# Designing a minibinder for a glutamine amidotransferase domain

The target is a glutamine amidotransferase domain-containing protein from unclassified Candidatus Aminicenantes.

Target sequence: MKMKRSLPVKVAIIDNSLFPEIYRPVVHWSKYLTVPWQAFRARERQWPSLNQDFTHFILTGSEATILEKELWVEEETELLRQLVDRGYPVLGSCWGHQLLAVALIGEQAVRRCEQPEIGWIEVKVTNPSSIIGASDNFYSFSIHFDEVCQVNDEFEVIATSPLCPIQAMAMKKKPVWGIQFHPEIEVDEAREFLQLLIENGIGETKYFERALTSSPQDSGQVKVIIHNFLKSTRREP

Starting binder: FSFVLLFRLLVHFVRKLLEAAEAGDLTEAGREELDREFRDVERSAEAVRADDDLSEEDKRTFAELVEEFEEAAERYREVMR

Co-folded model of the target and the binder:
């Protein structure tokens, strides 16, 4: 009896959201998954077992700030280190991108933005990679108040924007990527989210209103990113 | 989110929980779920209040938000007693 070289692709979505009434990143990401997937709510301390047949891991954004001291954050940090040590493909977005940097580099790798980056931004590709491909610059939705500000020699910076020096990063020898932007949030979903925050008195009106009145631009990069991510394979040490 | 933005969200949710509690007519399961959500909101508020790296402007805004939160949370506890 021969074992296959690789398992069928199955995605674990680590859902870092706090309040499903306003932010449901599983809905955003799962639209682009044509393979089996299962979501795990990090705040509820639900974790995939590494004995299960998950092959790929997505870490979502969160309403949390990046350096909050919560047990579920500590547990996710340890899970991420194990996933990376075992060579699993991992993609972190926004808060998840920042958590990867904290877990693998240290708390000094993240900081508060000088200016929040909110709206549809132009992302400059600075180094072609297996996740972004050899694409030209593209546009994607962004909303973040913290950022990754440095990497170590295990990572390379693969994208930037005028306000955020590290829009994307990749490990050099493992299938691990972080992206600061939100390619998974479609224009109408982003507008509804910003409007909901403003209407409930939650948002910082000037930044959110400027984003709402701008001409939204979305290059659809999520399809390229997901395609390349799902083609990546586990790399044992 | 920024700390101020996250705390505005917490104030929003504790007020929603209070509205649900004041509406009354909760089943035992409904009451238990509401209390679980309330404890989650309280835990998040405690985590944010422990942070001491705020600007002076943000500290003033934050103090006002903390007062709003505590007022709604105390009312919630009174209704659910």
């Amino acid at each position: 009896m021969k074992m296959k070289r690789s398992l069928p692709v199955k995605v674990a979505i680590i859902d870092n959201s706090l309040f499903p009434e306003i932010y449901r990143p599983v809905v955003h990401w799962s639209k682009y998954l044509t393979v089996p997937w299962q979501a795990f709510r990090a705040r509820e301390r639900q974790w995939p077992s590494l004995n299960q047949d998950f092959t790929h891991f997505i870490l979502t954004g969160s309403e949390a700030t990046i350096l909050e001291k919560e047990l579920w954050v500590e547990e996710e940090t340890e899970l991420l280190r194990q996933l990376v040590d075992r060579g699993y493909p991992v993609l972190g977005s926004c808060w998840g991108h920042q958590l990867l940097a904290v877990a693998l580099i240290g708390e000094q790798a993240v900081r508060r933005c000088e200016q929040p980056e909110i709206g549809w931004i132009e992302v400059k590709v600075t180094n072609p990679s297996s996740i972004i491909g050899a694409s030209d610059n593209f546009y994607s939705f962004s909303i973040h108040f913290d950022e990754v500000c440095q990497v170590n020699d295990e990572f390379e910076v693969i994208a930037t924007s005028p306000l955020c020096p590290i829009q994307a990063m990749a490990m050099k020898k493992k299938p691990v990527w972080g992206i600061q932007f939100h390619p998974e949030i479609e224009v109408d979903e982003a507008r509804e989210f910003l409007q909901l925050l403003i209407e409930n008195g939650i948002g910082e009106t000037k930044y959110f209103e400027r984003a709402l009145t701008s001409s939204p631009q979305d290059s659809g990069q999520v399809k390229v990113i997901i395609h390349n991510f799902l083609k990546s394979t586990r790399r044992e040490p | 989110f920024s700390f101020v933005l996250l705390f505005r969200l917490l104030v929003h949710f504790v007020r929603k929980l209070l509205e649900a509690a004041e509406a009354g007519d909760l089943t035992e399961a409904g009451r238990e779920e509401l209390d679980r959500e309330f404890r989650d909101v309280e835990r998040s508020a405690e985590a944010v209040r422990a942070d001491d790296d705020l600007s002076e402007e943000d500290k003033r805004t934050f103090a006002e938000l903390v007062e709003e939160f505590e007022e709604a949370a105390e009312r919630y506890r009174e209704v659910m007693r």

All structures and binding effects here are computed predictions, not measurements.

## The binder's N-terminus and first helix

Problem: Does F3R strengthen or weaken the predicted complex?

Solution: It weakens it greatly. Binder F3, early in the first helix, packs against target T65, whereas the arginine variant has no reliable pose. A flexible, charged side chain is probably a poor substitute for the ring.

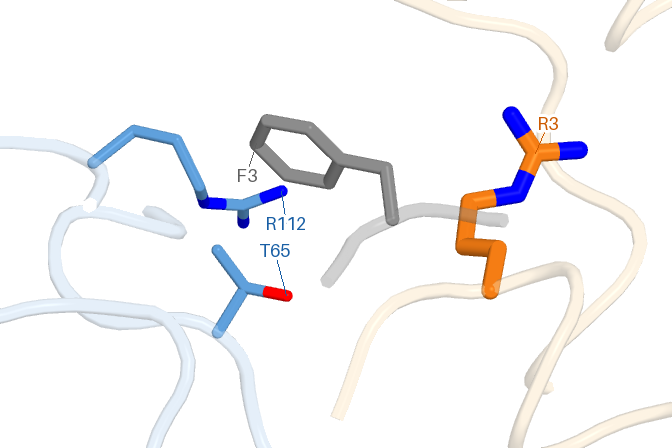
F3R near target T65 and R112, with the old side chain gray, the new one orange and target residues blue. Dashes in these pictures mark polar contacts in a single prediction; a bond that most other predictions lack is treated as absent in the text.

Problem: Would S2G+R36I be expected to bind less well than the baseline, which is still the starting design?

Solution: Yes, less well. Binder S2, in the N-terminal loop, rests on target F145, and R36, in the second helix, only grazes target E44. The variant cannot be placed with confidence. Glycine may loosen the loop, but the two mutations' effects cannot be separated.

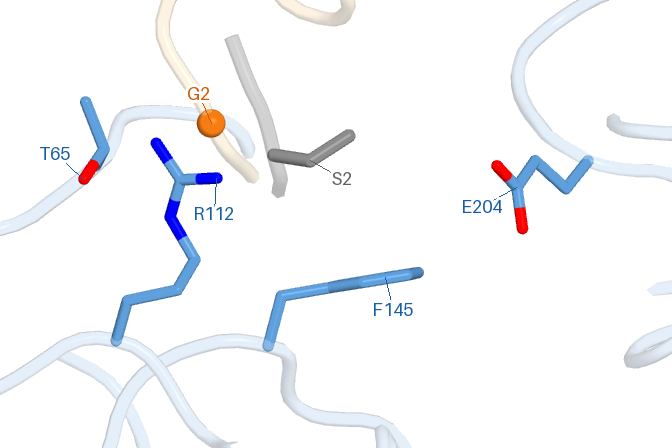
S2G with target T65, R112, F145 and E204.

Problem: Is L9F worth making?

Solution: Probably not, as predicted binding falls sharply. Binder L9 sits among target F19, I22, E63 and I202, and with phenylalanine the pose becomes uncertain. This largely hydrophobic site may lack room for a rigid ring.

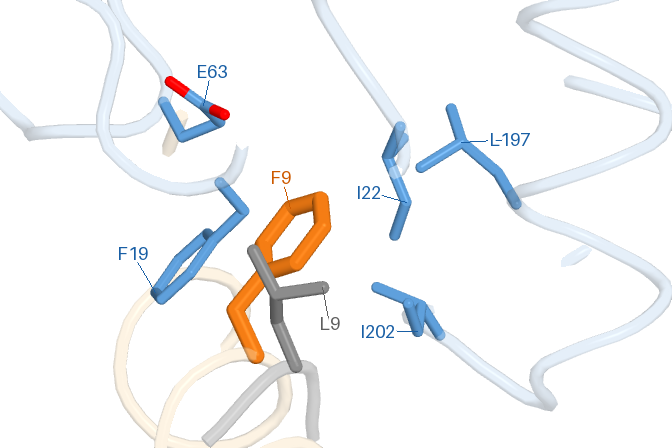
L9F with target F19, I22, E63, L197 and I202.

Problem: What would you anticipate from F13L?

Solution: A large decline in predicted binding. Binder F13, one helical turn beyond L9, lies against target F19 and E21. The leucine variant has no dependable pose, perhaps because its shorter, branched side chain fits that surface poorly.

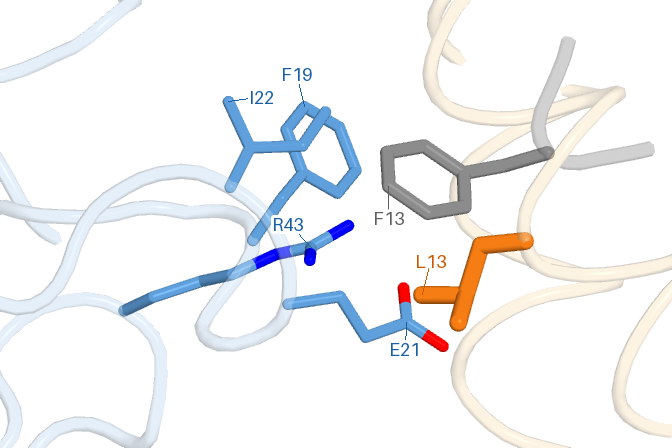
F13L with target F19, E21, I22 and R43.

Problem: Does L6M make the modelled complex stronger or weaker?

Solution: Much weaker. Binder L6 makes only glancing contact with target L18, F19, E63, A64, T65 and E68, yet methionine leaves the binder without a convincing placement. Such light contacts do not explain so large an effect.

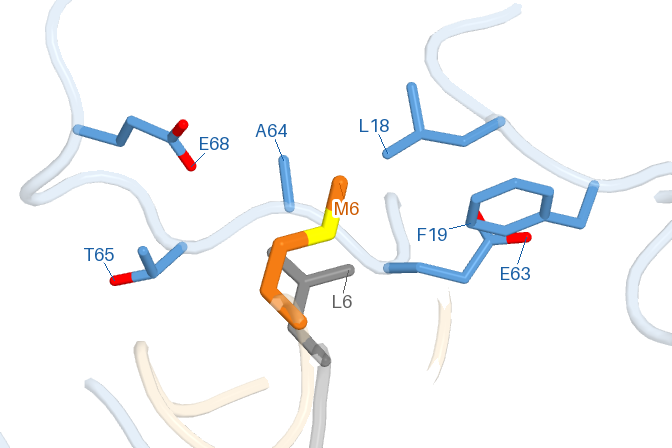
L6M with target L18, F19, E63, A64, T65 and E68.

Problem: Is S2L+F13Y predicted to bind less well than the baseline?

Solution: Yes, far less well. Leucine adds bulk where binder S2 meets target F145, and tyrosine adds a hydroxyl to the ring lying on target F19 and E21. Either could disturb the fit, and no trustworthy pose emerges to tell them apart.

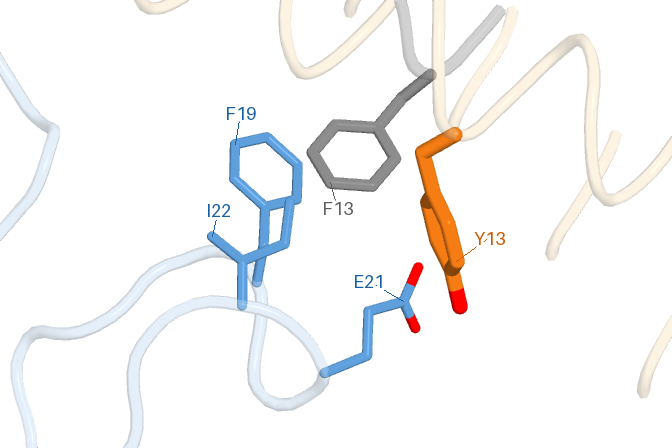
F13Y with target F19, E21 and I22.

## The second helix

Problem: Would R36K+S44M be worthwhile?

Solution: Probably not, since binding is predicted to drop steeply. Lysine keeps the charge of binder R36 near target E44, but methionine cannot reproduce the hydrogen bond from binder S44 to target R43. That loss may matter, although the pose is uncertain and neither mutation is tested alone.

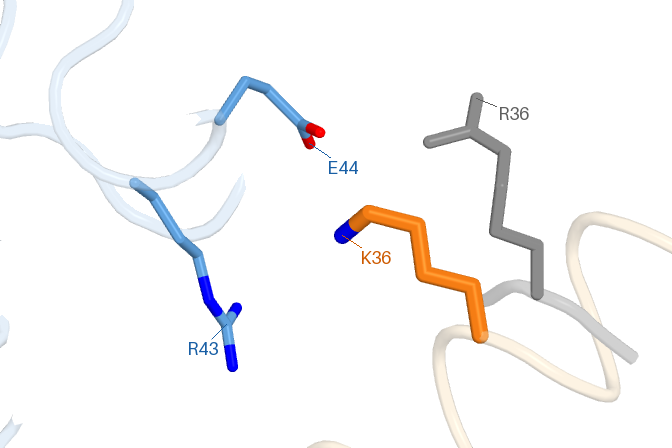
R36K with target R43 and E44, the variant overlaid on the baseline's pose.

## The middle of the first helix

Problem: What outcome would you expect from H12V+F13M?

Solution: A large improvement in predicted binding, and this variant becomes the baseline. Binder H12 packs on target N200, whereas V12 meets target I202, a good hydrophobic partner. M13 keeps the contact with target F19 but gives up E21. Being long and unbranched, methionine may adapt to this surface where leucine does not.

Elsewhere, binder L6 settles on target A64, K16 hydrogen-bonds to target N200, and E37 packs on target F19. Binder F1 loses target F193, and L9 loses target I22. The interface seems to readjust broadly, and the credit belongs to the pair.

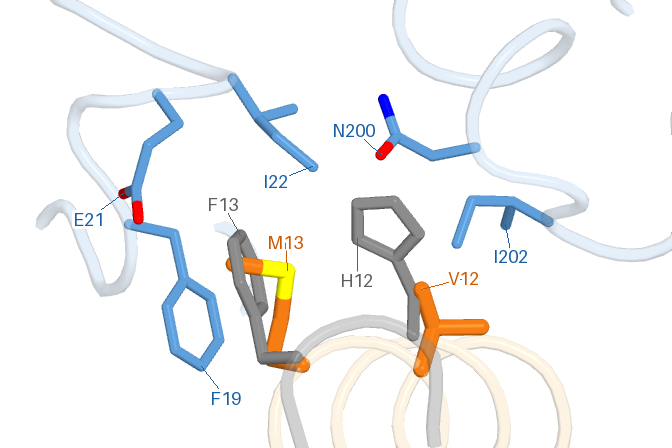
H12V+F13M with target F19, E21, I22, N200 and I202.

Problem: Does R8N strengthen or weaken the modelled complex?

Solution: It strengthens it, and the mutation is carried forward. Binder R8 hydrogen-bonds to the backbone of target G201 and packs on I202 and G203. N8 still touches I202 and bonds to the backbones of both glycines. A short amide plausibly suits this loop, where glycine leaves the backbone accessible. Binder F1 also regains target F193, although some contacts go, including the salt bridge from binder R36 to target E44.

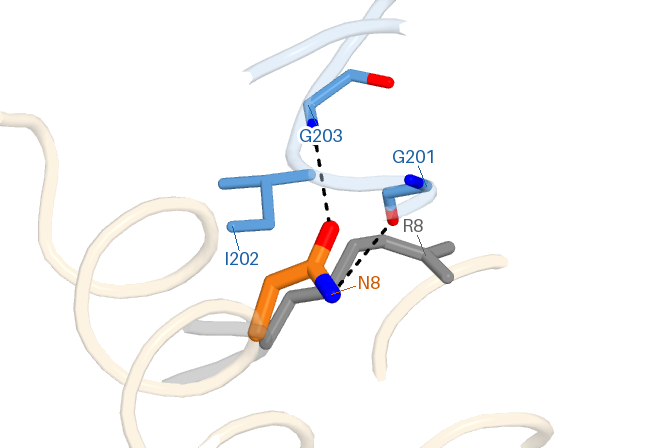
R8N with target G201, I202 and G203.

Problem: Should L10R be expected to bind less well than the baseline?

Solution: No, it is predicted to bind better, and it joins the baseline. Binder L10 packs on target F19. R10 preserves that packing and adds salt bridges to target E68 and E70, while binder R36 recovers its bridge to target E44. Arginine probably works here because its hydrocarbon stem can cover the ring while its charged tip reaches the acids.

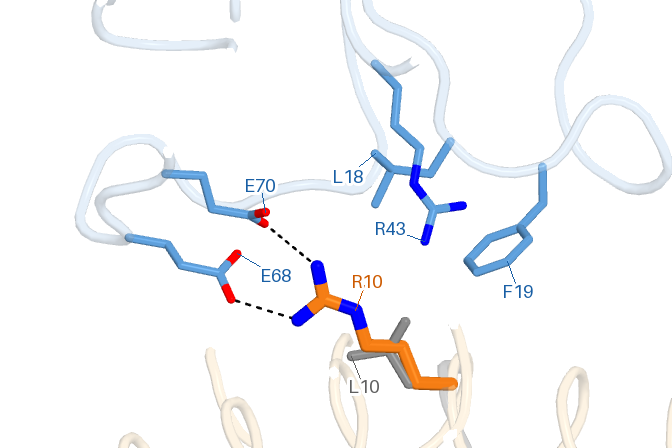
L10R with target L18, F19, R43, E68 and E70.

## The edge beside target R43 and E44

Problem: Is there anything to gain from R36M?

Solution: Not for binding, where no real change is expected, so the baseline keeps R36. That arginine forms a salt bridge with target E44 but also sits near the positive target R43. M36 merely brushes target R43. Removing an attraction and a repulsion together may roughly cancel out.

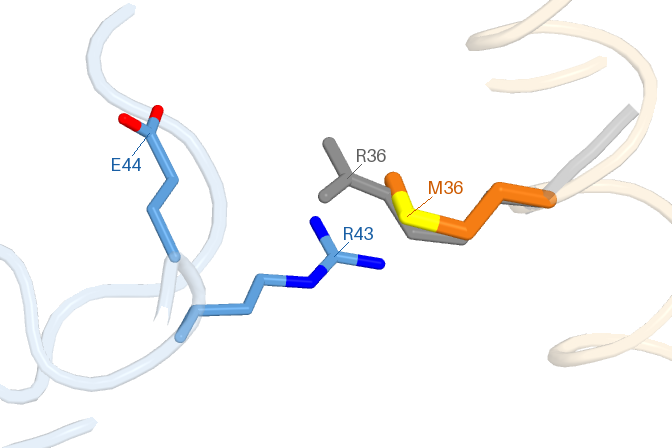
R36M with target R43 and E44.

## The surface around target F145 and I202

Problem: If you tried L5M, what would you anticipate?

Solution: Essentially no change in predicted binding, and L5 stays. Binder L5 packs on target F145 and I202, and methionine extends this to L197, G203 and F208. Binder F1 gains a backbone hydrogen bond to target T65, and L9 regains target I22. However, F1 loses target F145 and L197, and S2 also leaves F145. The longer side chain appears to gain ground at its neighbors' expense.

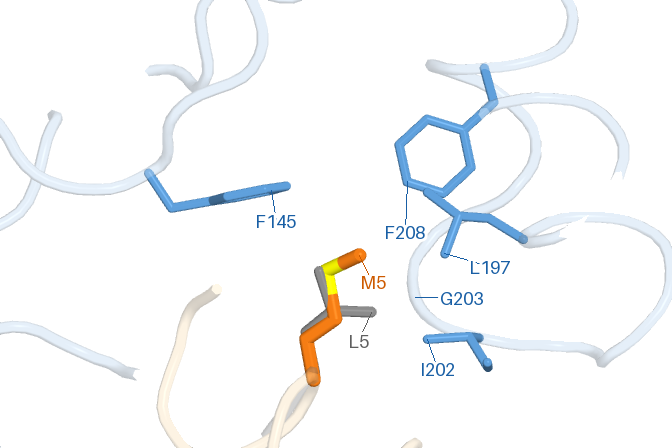
L5M with target F145, L197, I202, G203 and F208.

Problem: Does F1M strengthen or weaken the predicted complex?

Solution: It does neither, and F1 is retained. Binder F1 forms backbone-to-backbone hydrogen bonds with target E63 and A64 and packs on E63, F145, F193 and L197. M1 keeps those bonds and the E63 packing but loses the hydrophobic contacts. The backbone anchoring may therefore matter more than the ring.

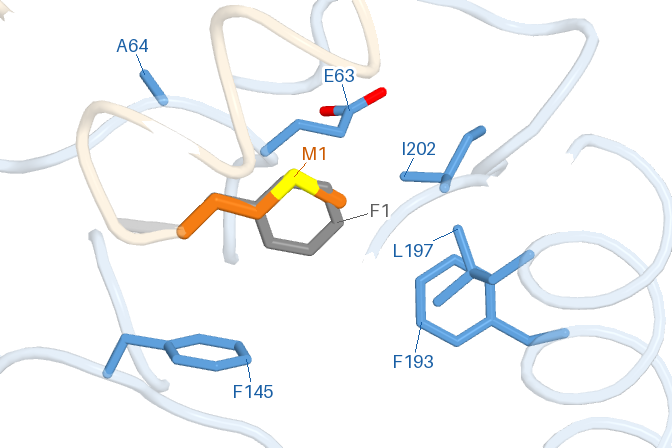
F1M with target E63, A64, F145, F193, L197 and I202.

Problem: Would F1I be predicted to bind less well than the baseline?

Solution: Yes, less well, so it is set aside. Binder I1 packs on target E63, A64 and F145, but its backbone bonds to A64 and T65 instead of E63 and A64. Binder S2 also loses target F145, and V12 loses target I202. Unlike phenylalanine and methionine, isoleucine branches close to the backbone, which may shift the terminus out of position.

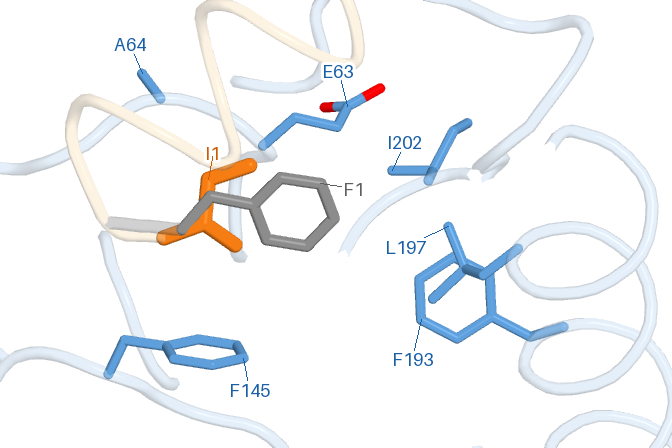
F1I with target E63, A64, F145, F193, L197 and I202.

Problem: Is L9M worth adopting?

Solution: Not for binding, which is expected to stay about the same, so L9 remains. M9 keeps leucine's contacts with target F19, E63 and I202 and adds I22. Together with the earlier L9F result, this suggests that the site accepts a flexible aliphatic chain more readily than a ring.

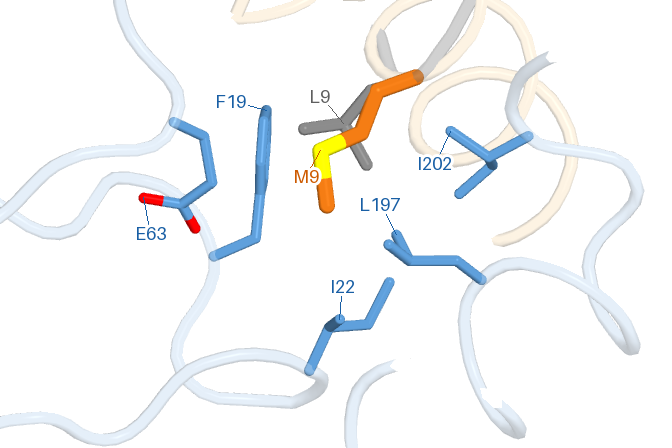
L9M with target F19, I22, E63, L197 and I202.

## What the target wants

The best design carries R8N+L10R+H12V+F13M. It has a confidently modelled interface and is predicted to bind far better than the starting design.

Final binder: FSFVLLFNLRVVMVRKLLEAAEAGDLTEAGREELDREFRDVERSAEAVRADDDLSEEDKRTFAELVEEFEEAAERYREVMR

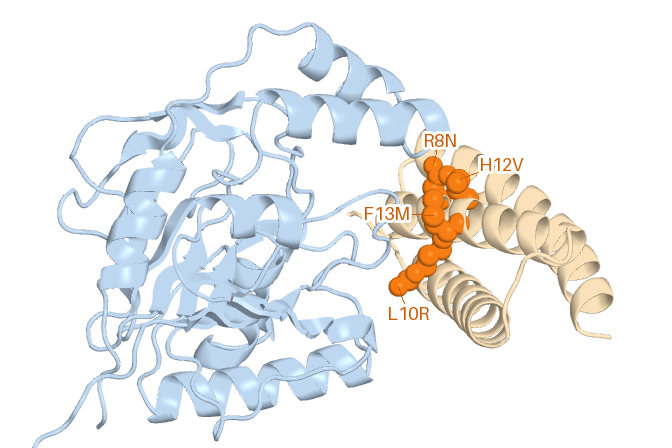
The whole final complex, with the target pale blue, the binder pale orange and side chains that differ from the start as orange spheres.

The predictions favor an interface carried mainly by the binder's N-terminus and first helix. Position 1 does best with phenylalanine or methionine, its backbone bonded to target E63 and A64. F3 covers target T65, L67 and E68, and L6 rests on target A64. Leucine or methionine suits positions 5 and 9, along the hydrophobic surface of target F145, I202 and F19. V12 and M13, favored as a pair, extend that packing over target I202, F19 and I22.

Polar side chains are favored where they have specific partners: N8 at the backbone of target G201 and G203, and R10 at target E68 and E70. The second helix adds salt bridges, though the one from position 36 appears dispensable.

The predictions argue against isoleucine at position 1, arginine at 3, methionine at 6, phenylalanine at 9 and leucine at 13, all but the first tested only in the starting design. They also disfavor S2G+R36I, S2L+F13Y and R36K+S44M as pairs. Extra hydrophobic contact alone, as with L5M and L9M, brings no predicted gain.